Scientist: A lone cysteine sits in a helix at this site on the KH domain of human ankyrin repeat and KH domain-containing protein 1.

The target sequence is RRSKKLSVPASVVSRIMGRGGCNITAIQDVTGAHIDVDKQKDKNGERMITIRGGTESTRYAVQLI

The starting antibody Fv, numbered sequentially along each chain, is VH: DVQLQESGPGLVKPSQSLSLTCTVTGYSIAFLILDNWIRQFPGNELEWMGYISNSGRTYYNPSLKSRISITRDTSKNQFFLQLNPVTTEDTATYYCARMEFGEYITVYWGQGTLVTVSA VL: DIKMTQSPSLMSASPGEKVTMTCSASSSVRNVYWYQQKPRSSPKPWIYLTSNLASGVPARFSGSGSGTSYSLTISSMEAEDAATYYCQQLKGRSSTFGAGTKLEIK

This is the structural model for those sequences.
């Protein structure tokens, strides 16, 4: 339905992921969005986050990030 | 060290409005915070009523949606429940609870306050 | 709306017994949360995200499950474990609790 891509610093990824991925899992539960974090850094040393879901779920997830 | 305390009247008449305040003390650094109202009926059944997030979004239990409002005052670190109108079936212990999403997932509960709806 | 069914509603166990209680969802969920409640006390977070023990929870507790079927297990019952246990789902910006399993010590 809707997909949003964000490129963020590694420190932001760590905060979003949480211990053992517990934060990102909870964000997905709460928002209803699906969130994928690219394992590889891009050429600027940042990582891509892909957020997918309905319009409201995606907007909520982006706003939290 | 986050603490929650419910306050409000313990007795409400049917057809009137129930209003409760949750006062939060202590320091929160979590990036996602859900401030919930949860009630426990006689017989111990728990019902999630709704929450307000740290972004101000509210989500309610569909069974209560026509009667419930959850609001906040961030300057006082408080959030509020309004349930209108009430019936005797709304007699319950009302809890406020903060769910924090930081390094860990943590849930803080208030002590609960009994609200009796009686004529 | 997702209904959470806990089974059994009441159970007893002797010290040292293995205890397993279940929580079933009417449709698939990603995770469940477990709470312990003793009389005249607020519920306490016990297990989050299906299998992670909350702070201070003894290692004899574990959680597992996926989809519609979840469980809480105590490897060896102790008297202090007598309490009511609730499961909760948190999906799609909504939440429901199970009716609880009351666990008594024999």
């Amino acid at each position: 339905r809707r997909s949003k891509k964000l490129s963020v610093p590694a420190s932001v990824v760590s905060r979003i992921m949480g211990r053992g991925g517990c934060n990102i899992t909870a964000i997905q539960d709460v928002t209803g969005a699906h969130i994928d974090v690219d394992k590889q850094k891009d050429k600027n040393g940042e990582r891509m986050i892909t957020i997918r879901g309905g319009t409201e779920s995606t907007r909520y997830a982006v706003q939290l990030i | 060290d986050v603490q929650l305390q419910e306050s409000g009247p313990g007795l409400v008449k049917p057809s009137q409005s129930l209003s409760l305040t949750c006062t939060v003390t202590g320091y929160s650094i979590a990036f996602l915070i859900l401030d919930n109202w949860i009630r426990q009926f006689p017989g111990n059944e728990l019902e999630w009523m709704g929450y307000i997030s740290n972004s101000g979004r509210t989500y309610y239990n569909p069974s209560l949606k026509s009667r419930i409002s959850i609001t906040r005052d961030t300057s006082k670190n408080q959030f509020f429940l309004q349930l209108n109108p009430v019936t005797t079936e709304d007699t319950a212990t009302y809890y406020c609870a903060r769910m924090e999403f930081g390094e860990y997932i943590t849930v803080y509960w208030g002590q609960g306050t009994l609200v009796t709806v009686s004529a | 709306d997702i209904k959470m069914t806990q089974s059994p509603s009441l159970m007893s166990a002797s010290p040292g017994e293995k205890v397993t209680m279940t929580c079933s969802a009417s449709s698939s969920v990603r995770n469940v949360y477990w709470y312990q409640q003793k009389p005249r006390s607020s519920p306490k977070p016990w297990i989050y995200l299906t299998s992670n023990l909350a702070s201070g929870v003894p290692a004899r507790f574990s959680g597992s499950g996926s989809g519609t079927s979840y469980s809480l297990t105590i490897s060896s019952m102790e008297a202090e474990d007598a309490a009511t246990y609730y499961c909760q789902q948190l999906k799609g910006r909504s939440s429901t609790f199970g009716a609880g399993t009351k666990l008594e010590i024999k």

Colleague: The structures and changes in binding are all predictions, not measurements.

Scientist: What happens with heavy Leu34 to Ile, Arg57 to Lys and Gly102 to His?

Colleague: Predicted affinity holds about level, so the start remains the working design. Ile still touches target Val30, and His keeps the backbone hydrogen bond to target Asn23. Lys loses the salt bridge to target Glu56 and the bond to Gln63, suggesting neither is essential.

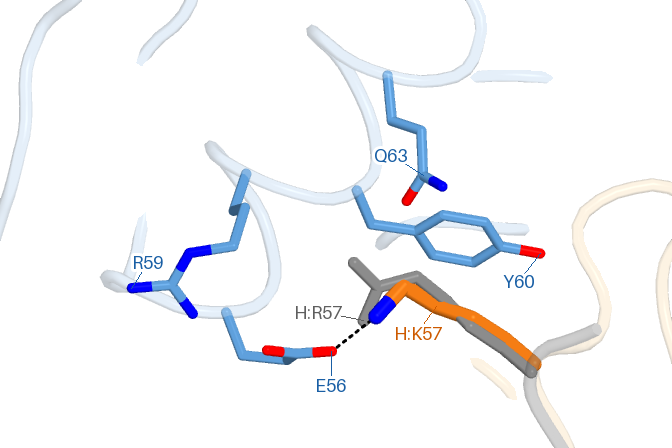
Heavy Arg57 to Lys, old side chain gray and new orange, with target Glu56, Arg59, Tyr60 and Gln63 in blue. Dashes in these pictures mark polar contacts in a single prediction; the text goes by what most predictions agree on, which may be fewer bonds.

Scientist: And heavy Phe101 to Ile and Gly102 to Ala, with light Leu49 to Trp?

Colleague: There is no real change in predicted affinity, and nothing is kept. Ile preserves the contact with target Ala26, but Ala loses the Asn23 bond. Despite its bulk, Trp touches target Cys22 alone, where Leu also reaches Thr25.

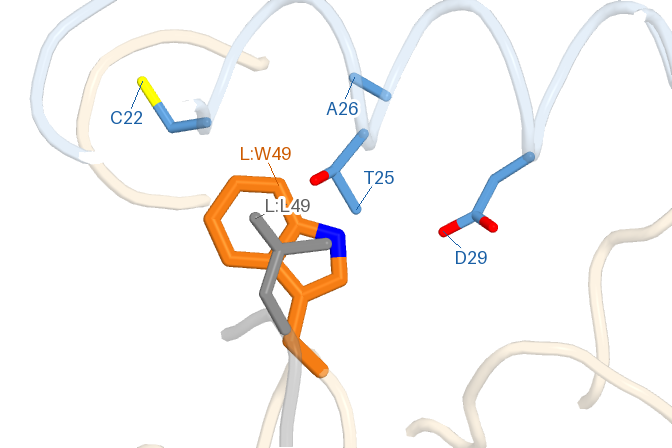
Light Leu49 to Trp, with target Cys22, Thr25, Ala26 and Asp29.

Scientist: What about heavy Phe31 to Trp, Leu34 to His and Tyr104 to Arg?

Colleague: Predicted affinity decreases, so we discard them. No reliable pose emerges to explain why. Possibly Arg is repelled by target Arg19, the Tyr's partner, or polar His suits Val30 poorly.

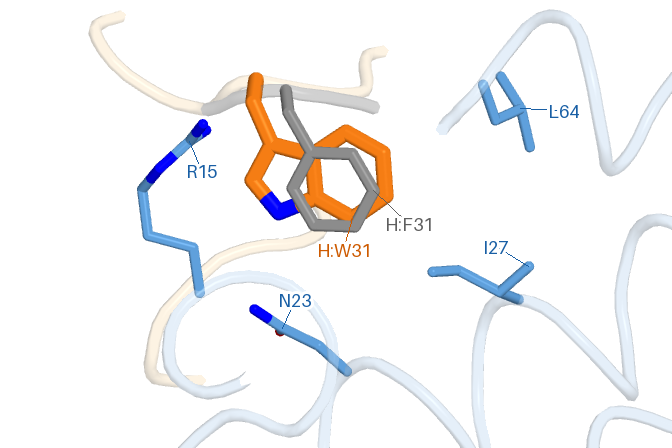
Heavy Phe31 to Trp, with target Arg15, Asn23, Ile27 and Leu64.

Scientist: Suppose heavy Tyr104 goes to Val, with light Arg30 to Asn and Arg93 to Ser?

Colleague: Predicted affinity barely moves, and the working design stands. Val only grazes target Arg19, and Ser gives up bonds to target Val30, Thr31 and Ser57. New hydrogen bonds, from light Asn30 to target Asp29 and heavy Phe101's backbone to Asn23, may compensate.

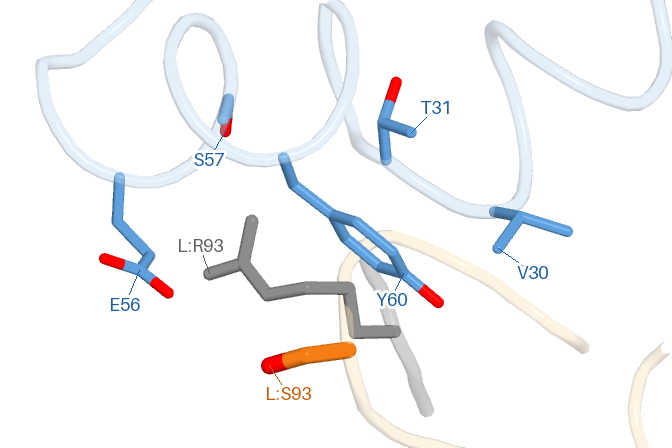
Light Arg93 to Ser, with target Val30, Thr31, Glu56, Ser57 and Tyr60.

Scientist: How about heavy Tyr59 to Asp, with light Asn31 to Thr and Arg93 to Asn?

Colleague: These leave predicted affinity about the same and are dropped. Asp loses Tyr's bond to target Glu56, while Thr settles against target Thr25. Shortening light Arg93 again sheds its bonds, so they seem dispensable here.

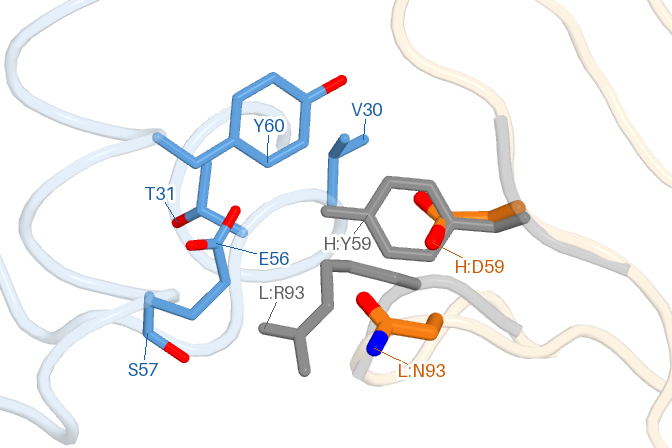
Light Arg93 to Asn and heavy Tyr59 to Asp, with target Val30, Thr31, Glu56, Ser57 and Tyr60.

Scientist: What do heavy Leu34 to Phe, Asn54 to Leu and Arg57 to Lys do?

Colleague: Predicted affinity is essentially unchanged, so we keep the start. Phe trades target Val30 for Leu64, the new Leu finds no steady partner, and Lys again forfeits the Glu56 salt bridge.

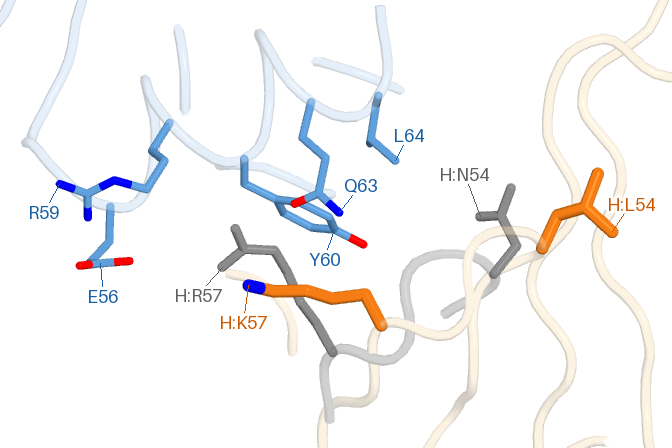
Heavy Arg57 to Lys and Asn54 to Leu, with target Glu56, Arg59, Tyr60, Gln63 and Leu64.

Scientist: And heavy Leu34 to Phe and Tyr59 to Asp, with light Gly92 to His?

Colleague: Predicted affinity increases, making this the working design. Phe now spans target Val30 and Leu64, while heavy Leu32 and Phe101 reach Ile27, plausibly burying more hydrophobic surface. His keeps the backbone bond to target Asp29 and adds contact with Gly32. Asp hardly reaches the target. Both heavy mutations appear in earlier neutral rounds, so His or the combination may matter.

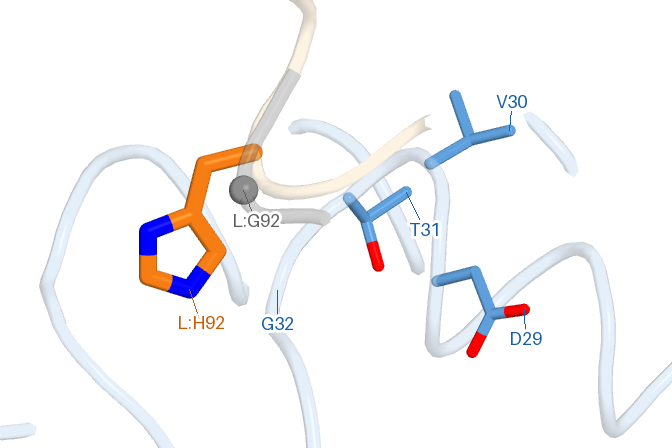
Light Gly92 to His, with target Asp29, Val30, Thr31 and Gly32.

Scientist: What comes of heavy Phe31 to Ile and Ser55 to Arg, with light Arg93 to Tyr?

Colleague: Predicted affinity decreases, and none is kept. Ile retains Phe's contacts with target Arg15 and Ile16, but Arg loses Ser's hydrogen bond to Gln63. Tyr gains packing on target Thr31 and Glu56 while losing the backbone bond to Val30. The contacts single out no cause.

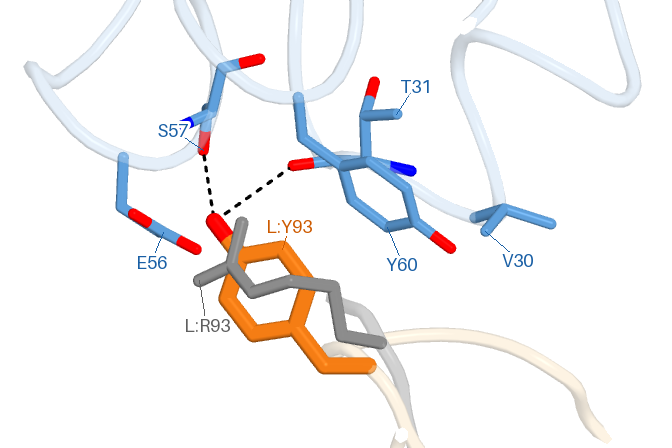
Light Arg93 to Tyr, with target Val30, Thr31, Glu56, Ser57 and Tyr60.

Scientist: How about heavy Phe31 to Trp, with light Leu49 to Val and Lys91 to Arg?

Colleague: This round increases predicted affinity, and all three carry forward. Trp covers target Arg15, Ile16 and Ile27 and bonds to the Arg15 backbone, which Phe, lacking a ring NH, cannot do with its side chain. Val still touches Cys22 and Thr25, and Arg only brushes Asp29. Trp's earlier poor showing may reflect its companions or background.

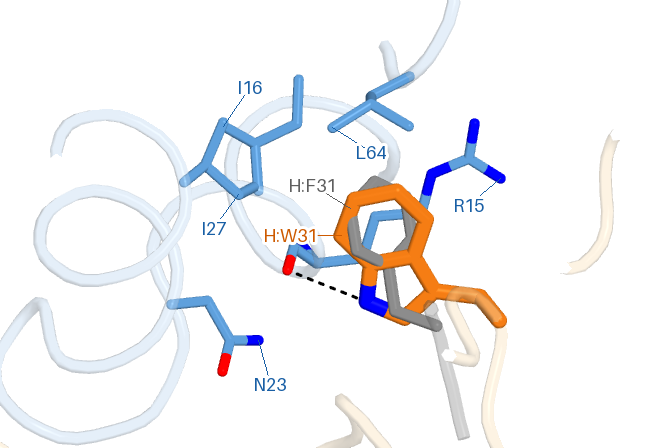
Heavy Phe31 to Trp, with target Arg15, Ile16, Asn23, Ile27 and Leu64.

Scientist: And heavy Leu32 to Pro and Tyr104 to Lys, with light Leu90 to Gly?

Colleague: Predicted affinity decreases sharply, so the working design stays. Pro loses target Ile27, and neighboring heavy Trp31 loses its hydrogen bond and much of its packing, perhaps because Pro constrains the loop. Lys replaces Tyr's bond to target Arg19 with a like charge. Light position 90 remains peripheral.

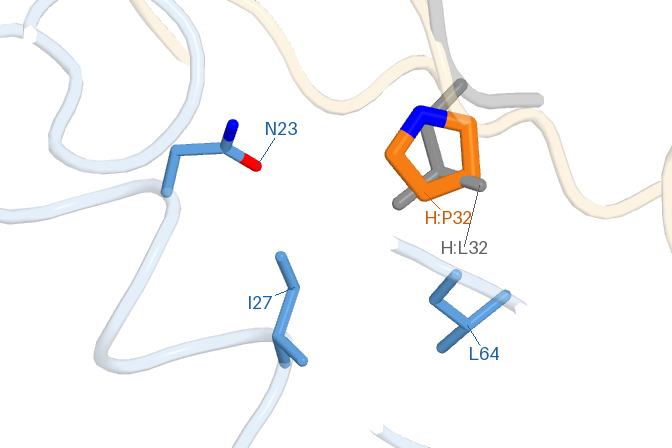
Heavy Leu32 to Pro, with target Asn23, Ile27 and Leu64.

Scientist: What about heavy Ser53 to Leu and Arg57 to Ser, with light Asn31 to Ala?

Colleague: We get an increase in predicted affinity and a new working design. Leu reaches target Leu64, where Ser has no steady contact, although heavy Phe34 lets go of it. The new Ser swaps the Glu56 salt bridge for a hydrogen bond to Gln63. Light Ala31 and Arg30 gain backbone bonds to target Asp29, so smaller side chains may permit a closer fit.

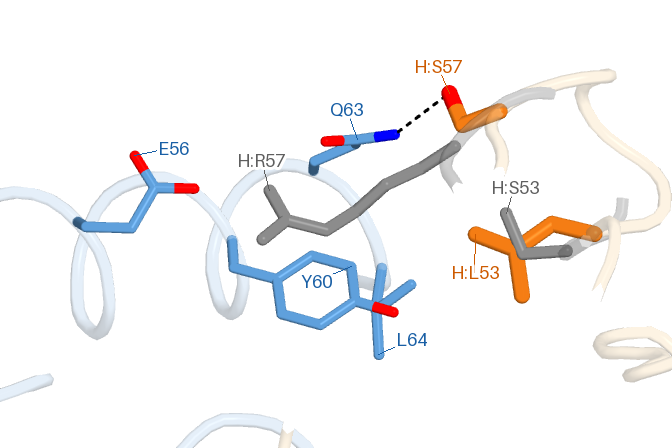
Heavy Arg57 to Ser and Ser53 to Leu, with target Glu56, Tyr60, Gln63 and Leu64.

Scientist: Suppose heavy Ser55 goes to Gly and Asp59 to His, with light Val49 to Leu?

Colleague: A large decrease in predicted affinity rules these out. Gly loses a faint touch on target Gln63, and Leu matches Val's contacts. His bonds to target Tyr60, but heavy Tyr51 loses its own bond there, and heavy Trp31 loses its bond to Arg15.

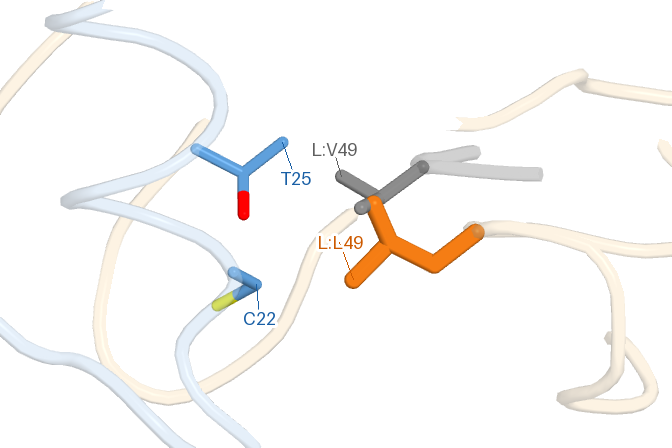
Light Val49 to Leu, with target Cys22 and Thr25.

Scientist: And heavy Asp59 to His, with light Val49 to Leu and Arg93 to Thr?

Colleague: Again predicted affinity decreases steeply, and nothing carries forward. Thr loses the salt bridge light Arg93 now makes with target Glu56, and heavy Glu103 loses its bridge to Arg19. Both rounds share the His and Leu, casting suspicion on that pair without separating them.

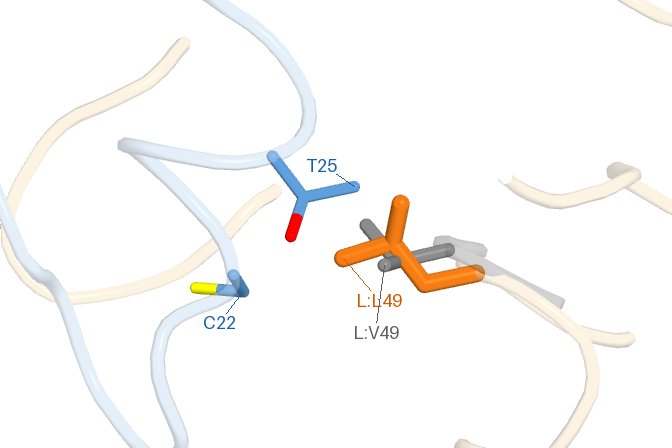
Light Val49 to Leu, with target Cys22 and Thr25.

Scientist: What happens with heavy Trp31 to Phe, Phe34 to Leu and Tyr104 to Phe?

Colleague: Predicted affinity decreases greatly, so we retain the working design. The pose shifts, though Leu still touches target Val30. The two new Phe rings lack the polar groups of Trp and Tyr, and the hydrogen bonds to target Arg15 and Arg19 disappear, a plausible cost.

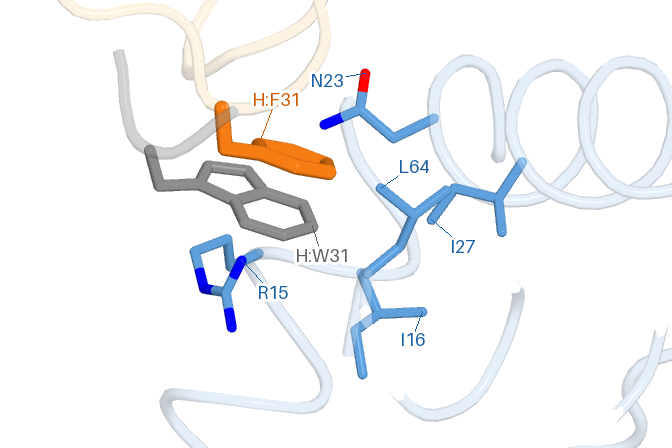
Heavy Trp31 to Phe, with target Arg15, Ile16, Asn23, Ile27 and Leu64.

Scientist: How about heavy Phe101 to Lys, with light Leu90 to Tyr and Arg93 to Tyr?

Colleague: The decrease in predicted affinity is large, and they are discarded. With no trustworthy pose, the cause is uncertain. Lys may put a charge where Phe lies against target Asn23 and Ala26, and Tyr may crowd Val30, which light Leu90 touches.

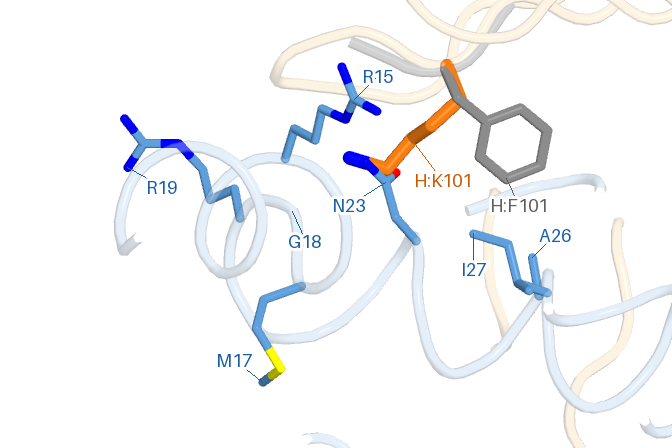
Heavy Phe101 to Lys, laid onto the working design's pose, with target Arg15, Arg19, Asn23, Ala26 and Ile27.

Scientist: Which design comes out best?

Colleague: The working design, with heavy Trp31, Phe34, Leu53, Ser57 and Asp59, and light Ala31, Val49, Arg91 and His92. Its predicted affinity is far above the start's, and its modelled interface is confident.

Its sequence is VH: DVQLQESGPGLVKPSQSLSLTCTVTGYSIAWLIFDNWIRQFPGNELEWMGYILNSGSTDYNPSLKSRISITRDTSKNQFFLQLNPVTTEDTATYYCARMEFGEYITVYWGQGTLVTVSA VL: DIKMTQSPSLMSASPGEKVTMTCSASSSVRAVYWYQQKPRSSPKPWIYVTSNLASGVPARFSGSGSGTSYSLTISSMEAEDAATYYCQQLRHRSSTFGAGTKLEIK

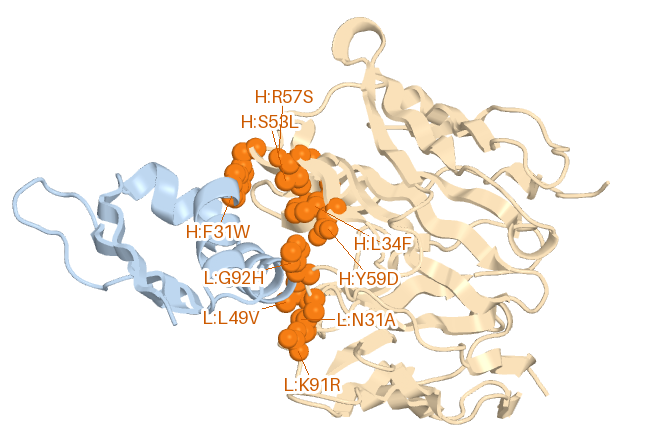
The final complex, target pale blue and binder pale orange, with side chains that differ from the start as orange spheres.

Scientist: So what does this target want?

Colleague: The predictions favor hydrophobic cover for its helices: heavy Trp31, Leu32, Phe34 and Leu53 over target Ile16, Ile27, Val30 and Leu64, heavy Phe101 on Ala26, and light Val49 on Cys22. Around that, they favor rings that hydrogen-bond, heavy Trp31 to target Arg15 and Tyr104 to Arg19, with acidic heavy Glu103 also meeting Arg19. Small heavy Ser57 suits target Gln63, and light Ala31 and His92 offer backbone bonds to Asp29.

They disfavor positive charge at heavy 101 or 104, Pro at heavy 32, and heavy His59 paired with light Leu49. Since mutations come in groups, each single preference remains an inference.